How can a small protein grip the exposed edge of a β-strand? The backbone there offers hydrogen bonds, while the surrounding side chains mix hydrophobic, polar and charged groups, each needing a suitable partner. This is the problem a 63-residue minibinder faces on a DUF4019 domain-containing protein from Dyella.

Target sequence: MKDSKSLFFMRTLRMKSHALAIQRVIQACALTLILAMGAGNASAQQNMSLDNAVAVATHWVAQADDNQADTMWQNSGQLMRKSVSKNTWSHYLGTQRKQLGTLQSRDWLQLARVTNPDSLPAGEYVNVIFTATYANASMLETVSLAQTSNGWVPVGYVIHPIRAVAAPAKPVK

Starting binder: MKVRKYKEVKEYYLQDNSGILIADAVQIEFDIDGIIYEVFLKYRPGMTEEEYIELAIFLLLLN

Predicted starting complex, target first:
Amino acid sequence: MKDSKSLFFMRTLRMKSHALAIQRVIQACALTLILAMGAGNASAQQNMSLDNAVAVATHWVAQADDNQADTMWQNSGQLMRKSVSKNTWSHYLGTQRKQLGTLQSRDWLQLARVTNPDSLPAGEYVNVIFTATYANASMLETVSLAQTSNGWVPVGYVIHPIRAVAAPAKPVK
Amino acid sequence: MKVRKYKEVKEYYLQDNSGILIADAVQIEFDIDGIIYEVFLKYRPGMTEEEYIELAIFLLLLN
Repeated sequence: MKDSKSLFFMRTLRMKSHALAIQRVIQACALTLILAMGAGNASAQQNMSLDNAVAVATHWVAQADDNQADTMWQNSGQLMRKSVSKNTWSHYLGTQRKQLGTLQSRDWLQLARVTNPDSLPAGEYVNVIFTATYANASMLETVSLAQTSNGWVPVGYVIHPIRAVAAPAKPVK
Repeated sequence: MKVRKYKEVKEYYLQDNSGILIADAVQIEFDIDGIIYEVFLKYRPGMTEEEYIELAIFLLLLN
């Protein structure tokens, strides 16, 4: 008896499930600053300031691809340096990059800006999210930046695997 | 959660290490417990407003 309603539900669910499944299967600990809260400082949403945020994030995260974890740590803000030691950071990145393999591509996906989040010192913060394809995995990469008098400074980095939409639980054997 | 603003932004300018990158974007503002998130997503042909909003929410909650 399940006629057009069932077919429409299945098709709609599949289309939405593919998009959401790719994003939702990635359930990683968020070490980023995205939980920050605050009124957007939207007065002129300067394209140059956010464009510079992408440039800073891109340059910094590329150093991980070149095994420059110590340099990344030294150039990070105090929020990061107080939260993780240089040695812990270098071990984390080294292990991660060994598992990921060689970077093939990285593209920005999203910018998210927040002012005066409750969980962090007052100020402006941006998460820059990339999609990145490595030889062994595809990842969502988030670089968190804090604004300083000298510009944006990196204060966090987290990744989440992007699983391809998995086949049904028991595909053909 | 409330969507306060949804706007397609043509010729949004981004500057990376290689220079100025011109891209279209979708701008969304969310009100979550009284806090305003300003989000810009890279434009993707064929995506609907609902799909952009769902993606933006997922990415905000993921991190």

Every structure and effect on binding described here is computed, not measured.

At the start, the binder's second strand runs alongside a target strand, with Glu38, Phe40 and Lys42 making backbone hydrogen bonds to target Arg113, Leu111 and Leu109. The binder's helix rests Leu59 and Leu62 on the target's sheet, and a binder loop reaches target Asp51 and Trp108. Each round makes substitutions in the best binder so far, called the reference.

## Round 1

What do Tyr6Asp, in a loop, and Phe58Lys, in the helix, do together? They are predicted to improve binding, and both enter the reference.

Phe58 only grazes target Leu140, whereas Lys58 lies against target Val165 in a different binding pose. Lysine's hydrocarbon stem may cover the valine while its charge stays in water. Position 6 has no lasting contact in either form, but the paired change prevents crediting Lys58 alone.

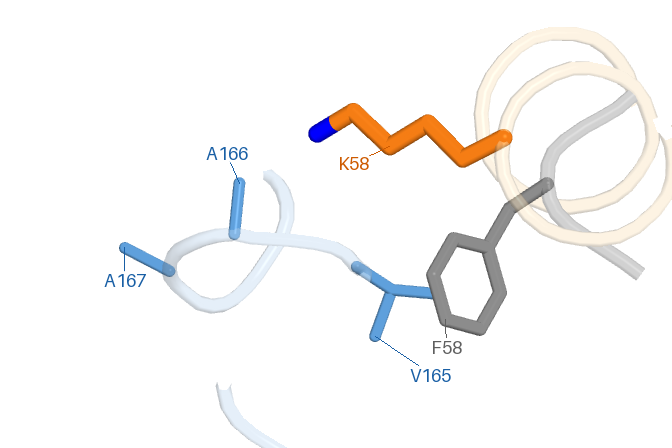
Phe58Lys near target Val165, Ala166 and Ala167, with the old binder overlaid on the new pose, the old side chain gray, the new one orange and target residues blue. Here and below, any dashes link polar atoms that lie close in one sampled model; the text goes by what most predictions agree on, which may be fewer bonds.

## Round 2

How does the binder fare with Phe30Asp in the first strand and Leu61Arg in the helix? It is expected to be a much weaker binder.

Phe30 has no stable target contact and Leu61 just brushes target Met15, yet the variant cannot be placed reliably. Replacing two hydrophobic residues with charges may disturb the binder's own fold.

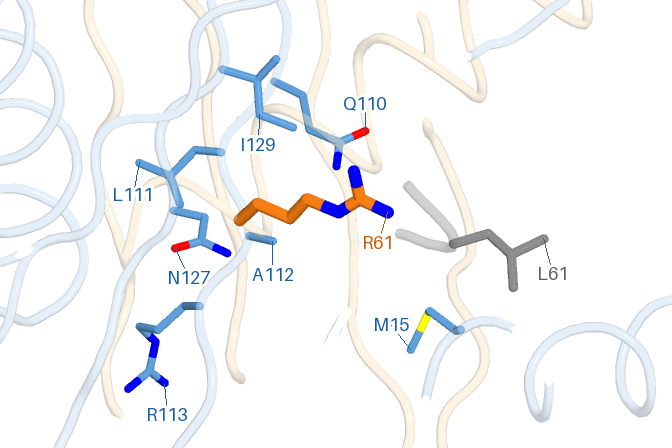
Leu61Arg, overlaid on the earlier pose, near target Met15, Gln110 and Ile129.

## Round 3

What follows from Asp33Thr, in the loop before the second strand? The predicted effect is strongly negative.

Asp33 makes only glancing contact with target Lys16, and with threonine no dependable pose emerges. So slight a contact does not explain the result, although aspartate often stabilizes turns and might do so here.

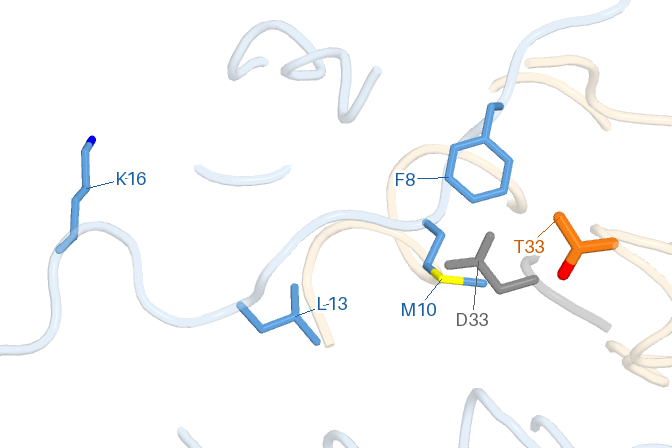
Asp33Thr with target Phe8, Met10, Leu13 and Lys16.

## Round 4

What happens when the helix receives Glu54Phe and Leu62Ile? The modelled interface deteriorates sharply.

Glu54 skims target Ala169, while Phe54 finds no regular partner. Leu62 meets target His160 and Ala164, but Ile62 keeps only the histidine. The pose shifts, and binder Leu59 leaves target Val165. Poorer helix packing is a plausible cause, though either substitution could be responsible.

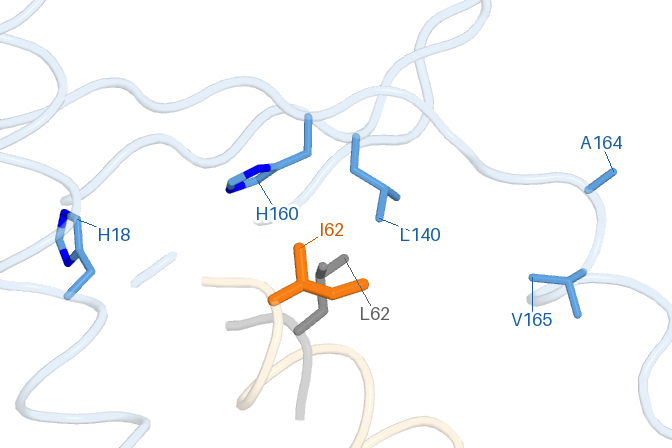
Leu62Ile among target Leu140, His160, Ala164 and Val165.

## Round 5

How does Phe40Met, in the second strand, compare with the reference? It is heavily disfavored by the calculation.

Phe40 sits against target Leu50 and Leu111 and pairs its backbone with the latter. The methionine variant has no convincing placement. Hydrophobicity alone seems insufficient: a broad, rigid ring may fill this space and steady the strand as a flexible chain cannot.

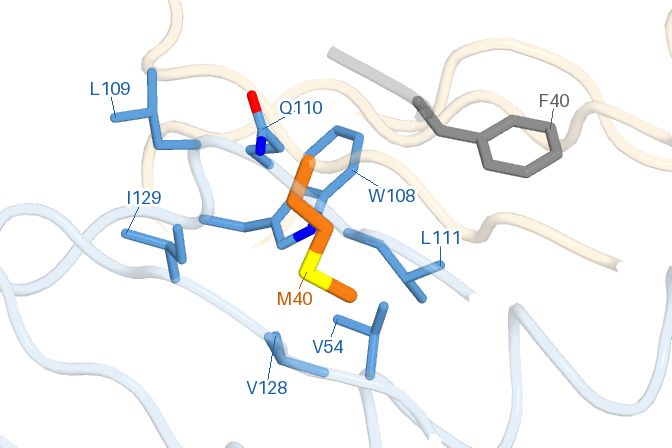
Phe40Met, overlaid on the earlier pose, near target Val54, Trp108 and Leu111.

## Round 6

What comes of Tyr12Ser in a loop with Glu38Trp in the second strand? The pair is predicted to impair binding severely.

Tyr12 has no persistent target contact. Glu38, however, engages target Arg113 through packing, a backbone hydrogen bond and a salt bridge. Tryptophan cannot supply the negative charge, which may be why the pose becomes uncertain, although Tyr12Ser could contribute.

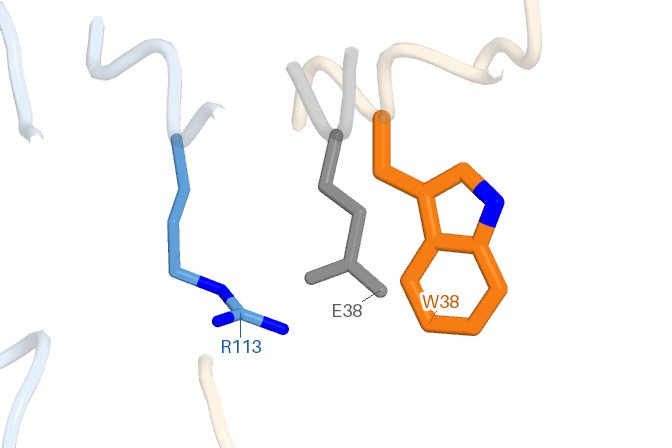
Glu38Trp, overlaid on the earlier pose, beside target Arg113.

## Round 7

What is the effect of Ile36Met and Lys42Trp, at opposite ends of the second strand? The variant is expected to be a far weaker binder.

Ile36 lightly touches target Arg113, Val114 and Thr115. Lys42, just past the strand, lies along target Trp108 and Leu109 and bonds to the latter's backbone. No reliable pose remains. A bulky indole might disrupt the strand pairing, but the two substitutions cannot be separated.

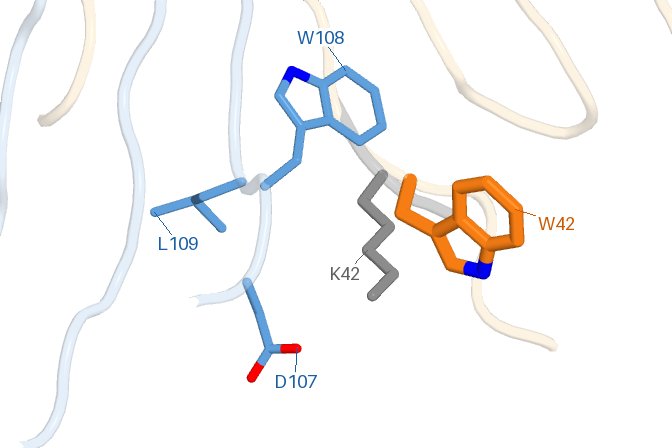
Lys42Trp, overlaid on the earlier pose, near target Asp107, Trp108 and Leu109.

## Round 8

How do Leu61Arg and Asn63Arg, at the binder's C-terminal end, perform? The predicted effect is negative.

Asn63 contacts and hydrogen-bonds to target Thr142, while Arg63 holds no partner. Position 61 trades a faint contact with target Met15 for one with target Leu7, and binder Leu62 slips off target Ala164. Losing the short polar side chain may matter. Since Arg61 allows a defined pose here, Phe30Asp probably contributes to the larger loss in round 2.

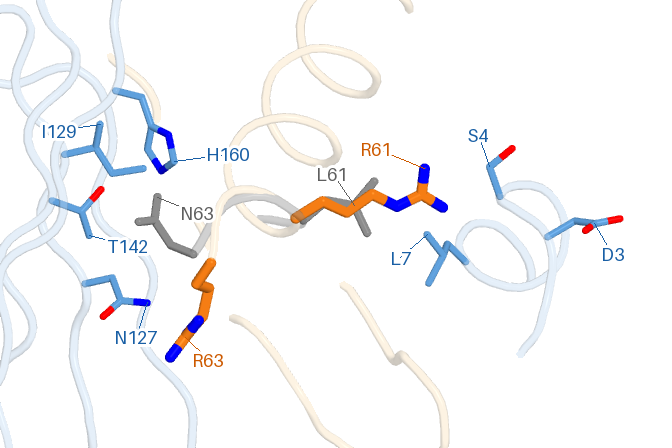
Asn63Arg and Leu61Arg with target Leu7, Ile129, Thr142 and His160.

## Round 9

What does Leu62Glu do in the helix? It is predicted to impair binding greatly.

Leucine rests on target His160 and Ala164, whereas glutamate leaves the binder without a credible pose. A carboxylate is costly to remove from water, so it probably suits this packing site poorly.

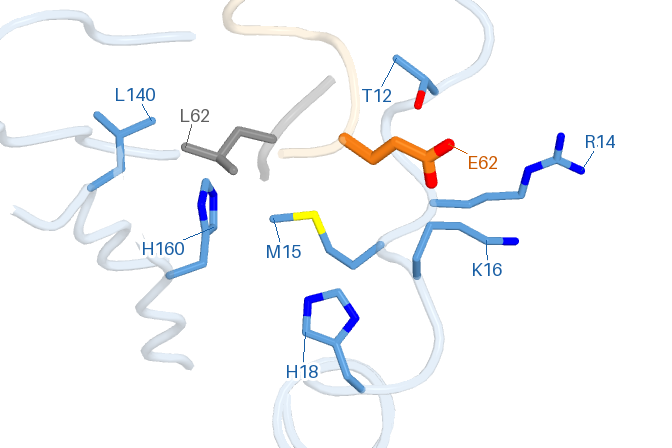
Leu62Glu near target His18, Leu140 and His160.

## Round 10

What about Leu41Val in the second strand with Leu62Met in the helix? The predicted effect is about neutral, and the reference stays.

Val41 preserves the contact with target Gln110. Met62 keeps target His160 and exchanges target Ala164 for Leu140. As the pose shifts, binder Ile20 gains target Asn47 while binder Leu59 loses target Val165. These gains and losses may cancel.

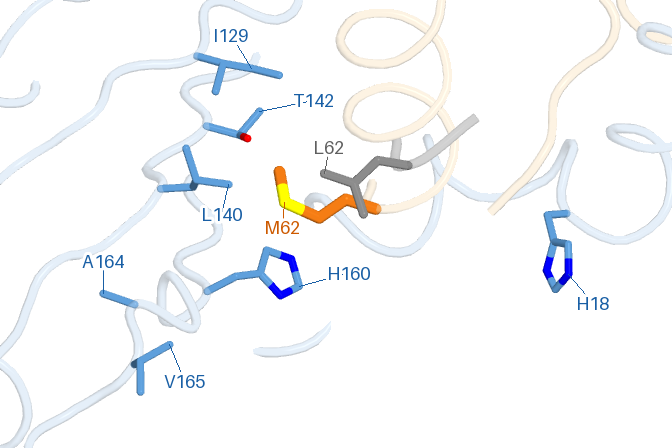
Leu62Met among target Leu140, His160, Ala164 and Val165.

## Round 11

How does the helix substitution Lys58Pro turn out? The calculation strongly disfavors it.

Lys58 leans on target Val165, and the proline variant has no trustworthy pose. Proline lacks the backbone NH needed for helical hydrogen bonding, so it likely distorts the segment that also presents binder Leu59 and Leu62.

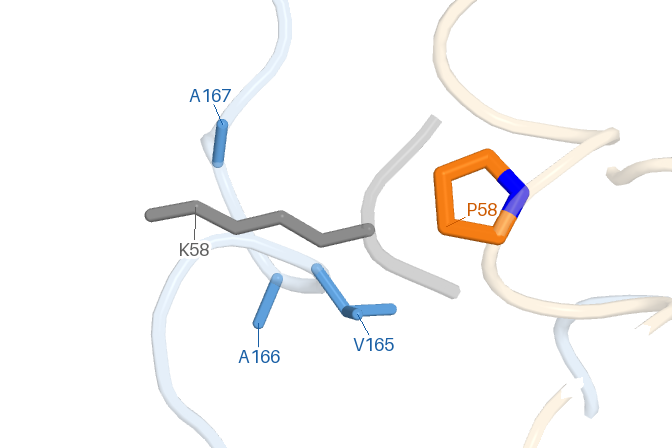
Lys58Pro beside target Val165, Ala166 and Ala167.

## Round 12

What results from the loop substitution Ile20Gly? The variant is expected to be a much stronger binder and becomes the reference, retaining Asp6 and Lys58.

Ile20 has no settled target contact, and Gly20 merely brushes target Asp51. However, the pose shifts and binder Ile22 gains contact with target Asn47. Glycine's small size and backbone freedom may let its neighbours fit better against the target's helix.

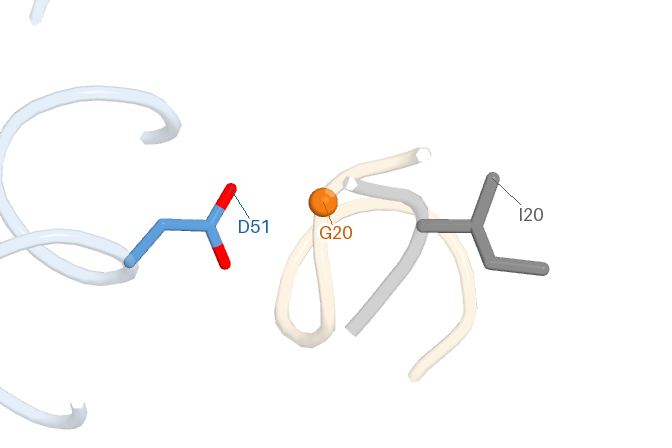
Ile20Gly beside target Asp51.

## Round 13

What does Lys5His do near the binder's N-terminus? The modelled interface is about as good as before, and the substitution is not kept.

Neither side chain engages the target consistently, which fits the outcome. A shift in pose lets binder Lys58 hydrogen-bond to the backbone of target Val165, without evident benefit.

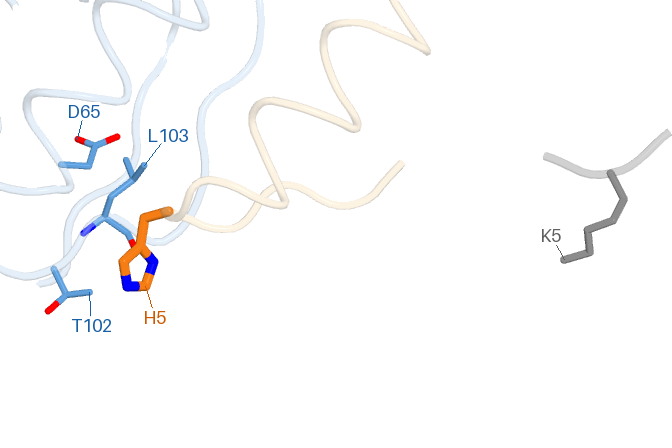
Lys5His, with the old binder overlaid on the new pose, near target Asp65, Thr102 and Leu103.

## Round 14

How do Val39Ile in the second strand and Glu51Gln in the helix fare? They are neither favored nor disfavored by the calculation, so the reference stands.

Ile39 retains valine's contact with target Gln110 and also reaches target Ala112 as the pose adjusts. Position 51 has no stable contact either way. There seems to be room for a slightly larger β-branched residue at position 39.

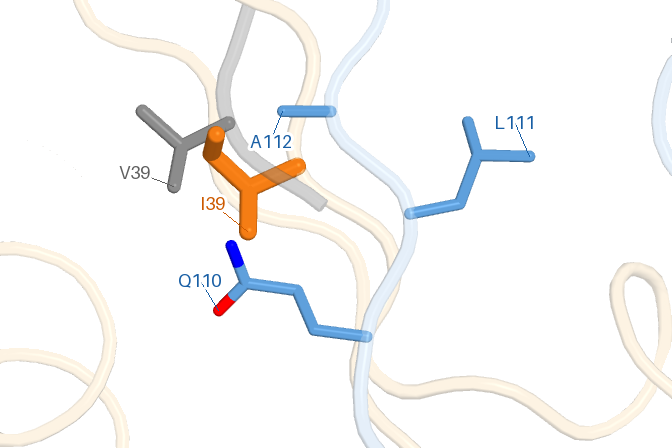
Val39Ile, with the old binder overlaid on the new pose, beside target Gln110, Leu111 and Ala112.

## Round 15

And Val39Glu, at the same strand position? The modelled interface deteriorates markedly.

Packing against target Gln110 gives way to a hydrogen bond with it, the binder moves, and its Leu62 loses target Ala164. The new bond apparently cannot replace valine's nonpolar contact and preference for strands.

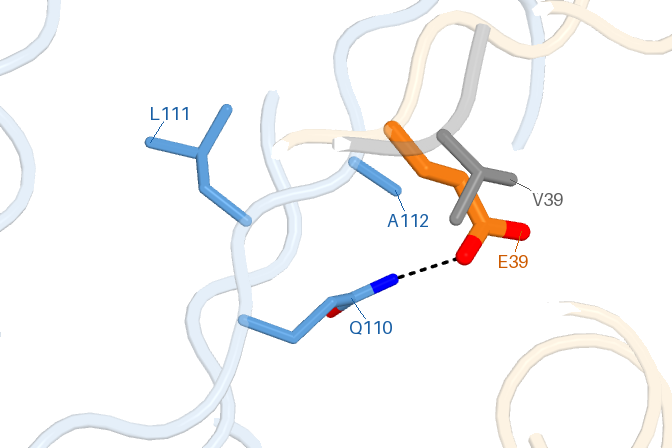
Val39Glu, with the old binder overlaid on the new pose, beside target Gln110, Leu111 and Ala112.

## Round 16

What does Leu62Trp bring to the helix? The predicted effect is large and negative.

Trp62 still meets target His160 but loses target Ala164. Elsewhere, binder Leu21 parts from target Val54. The large ring may push the whole binder out of position, loosening the loop as well.

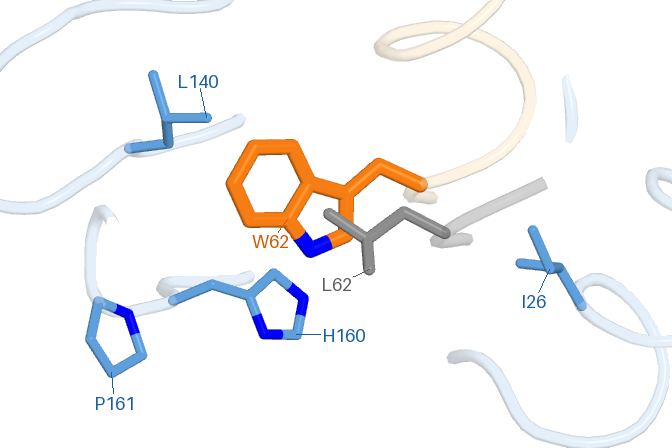
Leu62Trp, with the old binder overlaid on the new pose, near target Leu140, His160 and Pro161.

## Round 17

What if Leu62Ile is paired with the loop substitution Arg4Asp? Predicted binding is essentially unchanged, and neither is carried forward.

Position 4 has no lasting contact before or after. In a shifted pose, Ile62 loses target Ala164 but stays against target His160 and adds a hydrogen bond to it from the binder's backbone. This casts suspicion on Glu54Phe in round 4, although the reference also differs between the two rounds.

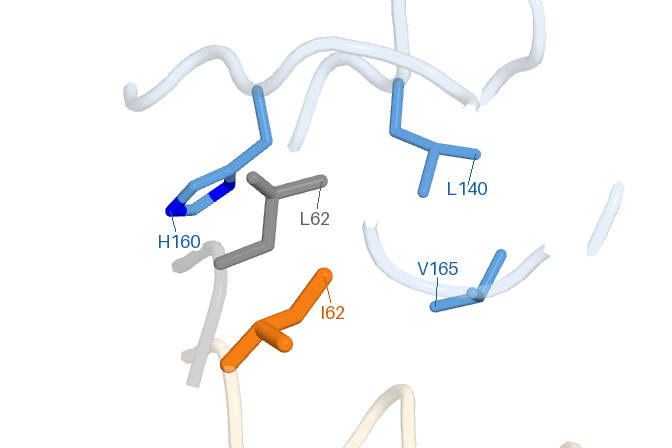
Leu62Ile, with the old binder overlaid on the new pose, near target Leu140, His160 and Val165.

## Round 18

What do the loop substitutions Arg4Asp and Lys10Tyr do together? Their predicted effect is negligible, leaving the reference in place.

The pose shifts, but neither position holds a target contact in either form, which probably explains the tolerance of altered charge.

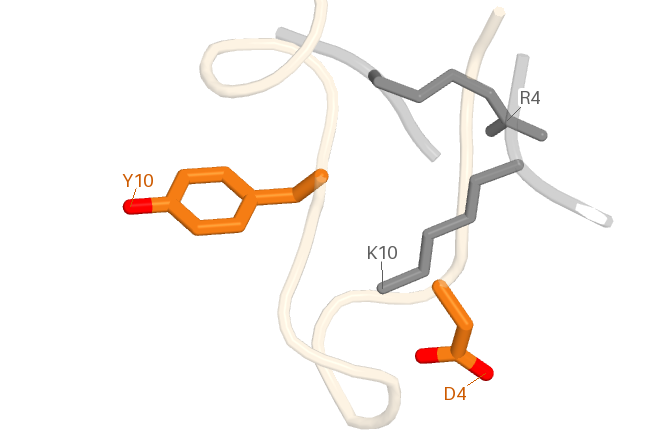
Lys10Tyr and Arg4Asp, with the old binder overlaid on the new pose and no target residue close enough to draw.

## What the target wants

The best design comes from round 12 and carries Tyr6Asp, Ile20Gly and Phe58Lys. It is expected to be a much stronger binder than the start, and its interface is predicted with confidence.

Final binder: MKVRKDKEVKEYYLQDNSGGLIADAVQIEFDIDGIIYEVFLKYRPGMTEEEYIELAIKLLLLN

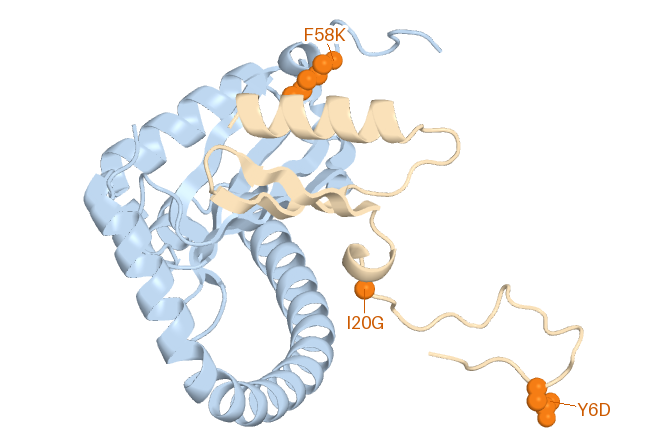
The final complex, with the target pale blue, the binder pale orange and side chains that differ from the start as orange spheres.

The predictions favor a binder strand paired with the backbone of target Leu109, Leu111 and Arg113. Along it, they favor an aromatic Phe40 against target Leu50 and Leu111, and modest aliphatic residues at 39 and 41 beside target Gln110. Glu38, opposite target Arg113, and Lys42, along target Trp108, appear worth keeping, although each is changed only in a pair.

In the binder's loop, the preference is for glycine at 20, with hydrophobic Leu21 and Ile22 together covering target Leu50, Val54 and Trp108 while their backbones bond to target Asp51. In the helix, it is for Lys58 on target Val165, Leu59 against the target's sheet, and a medium-sized nonpolar residue at 62 on target His160. Just beyond, Asn63 supplies a polar partner for target Thr142.

The predictions argue against glutamate at binder positions 39 or 62, tryptophan at 62, methionine at 40 and proline at 58. They also call for care with binder Asp33, and probably Phe30, which contact the target little or not at all but may hold the binder in shape.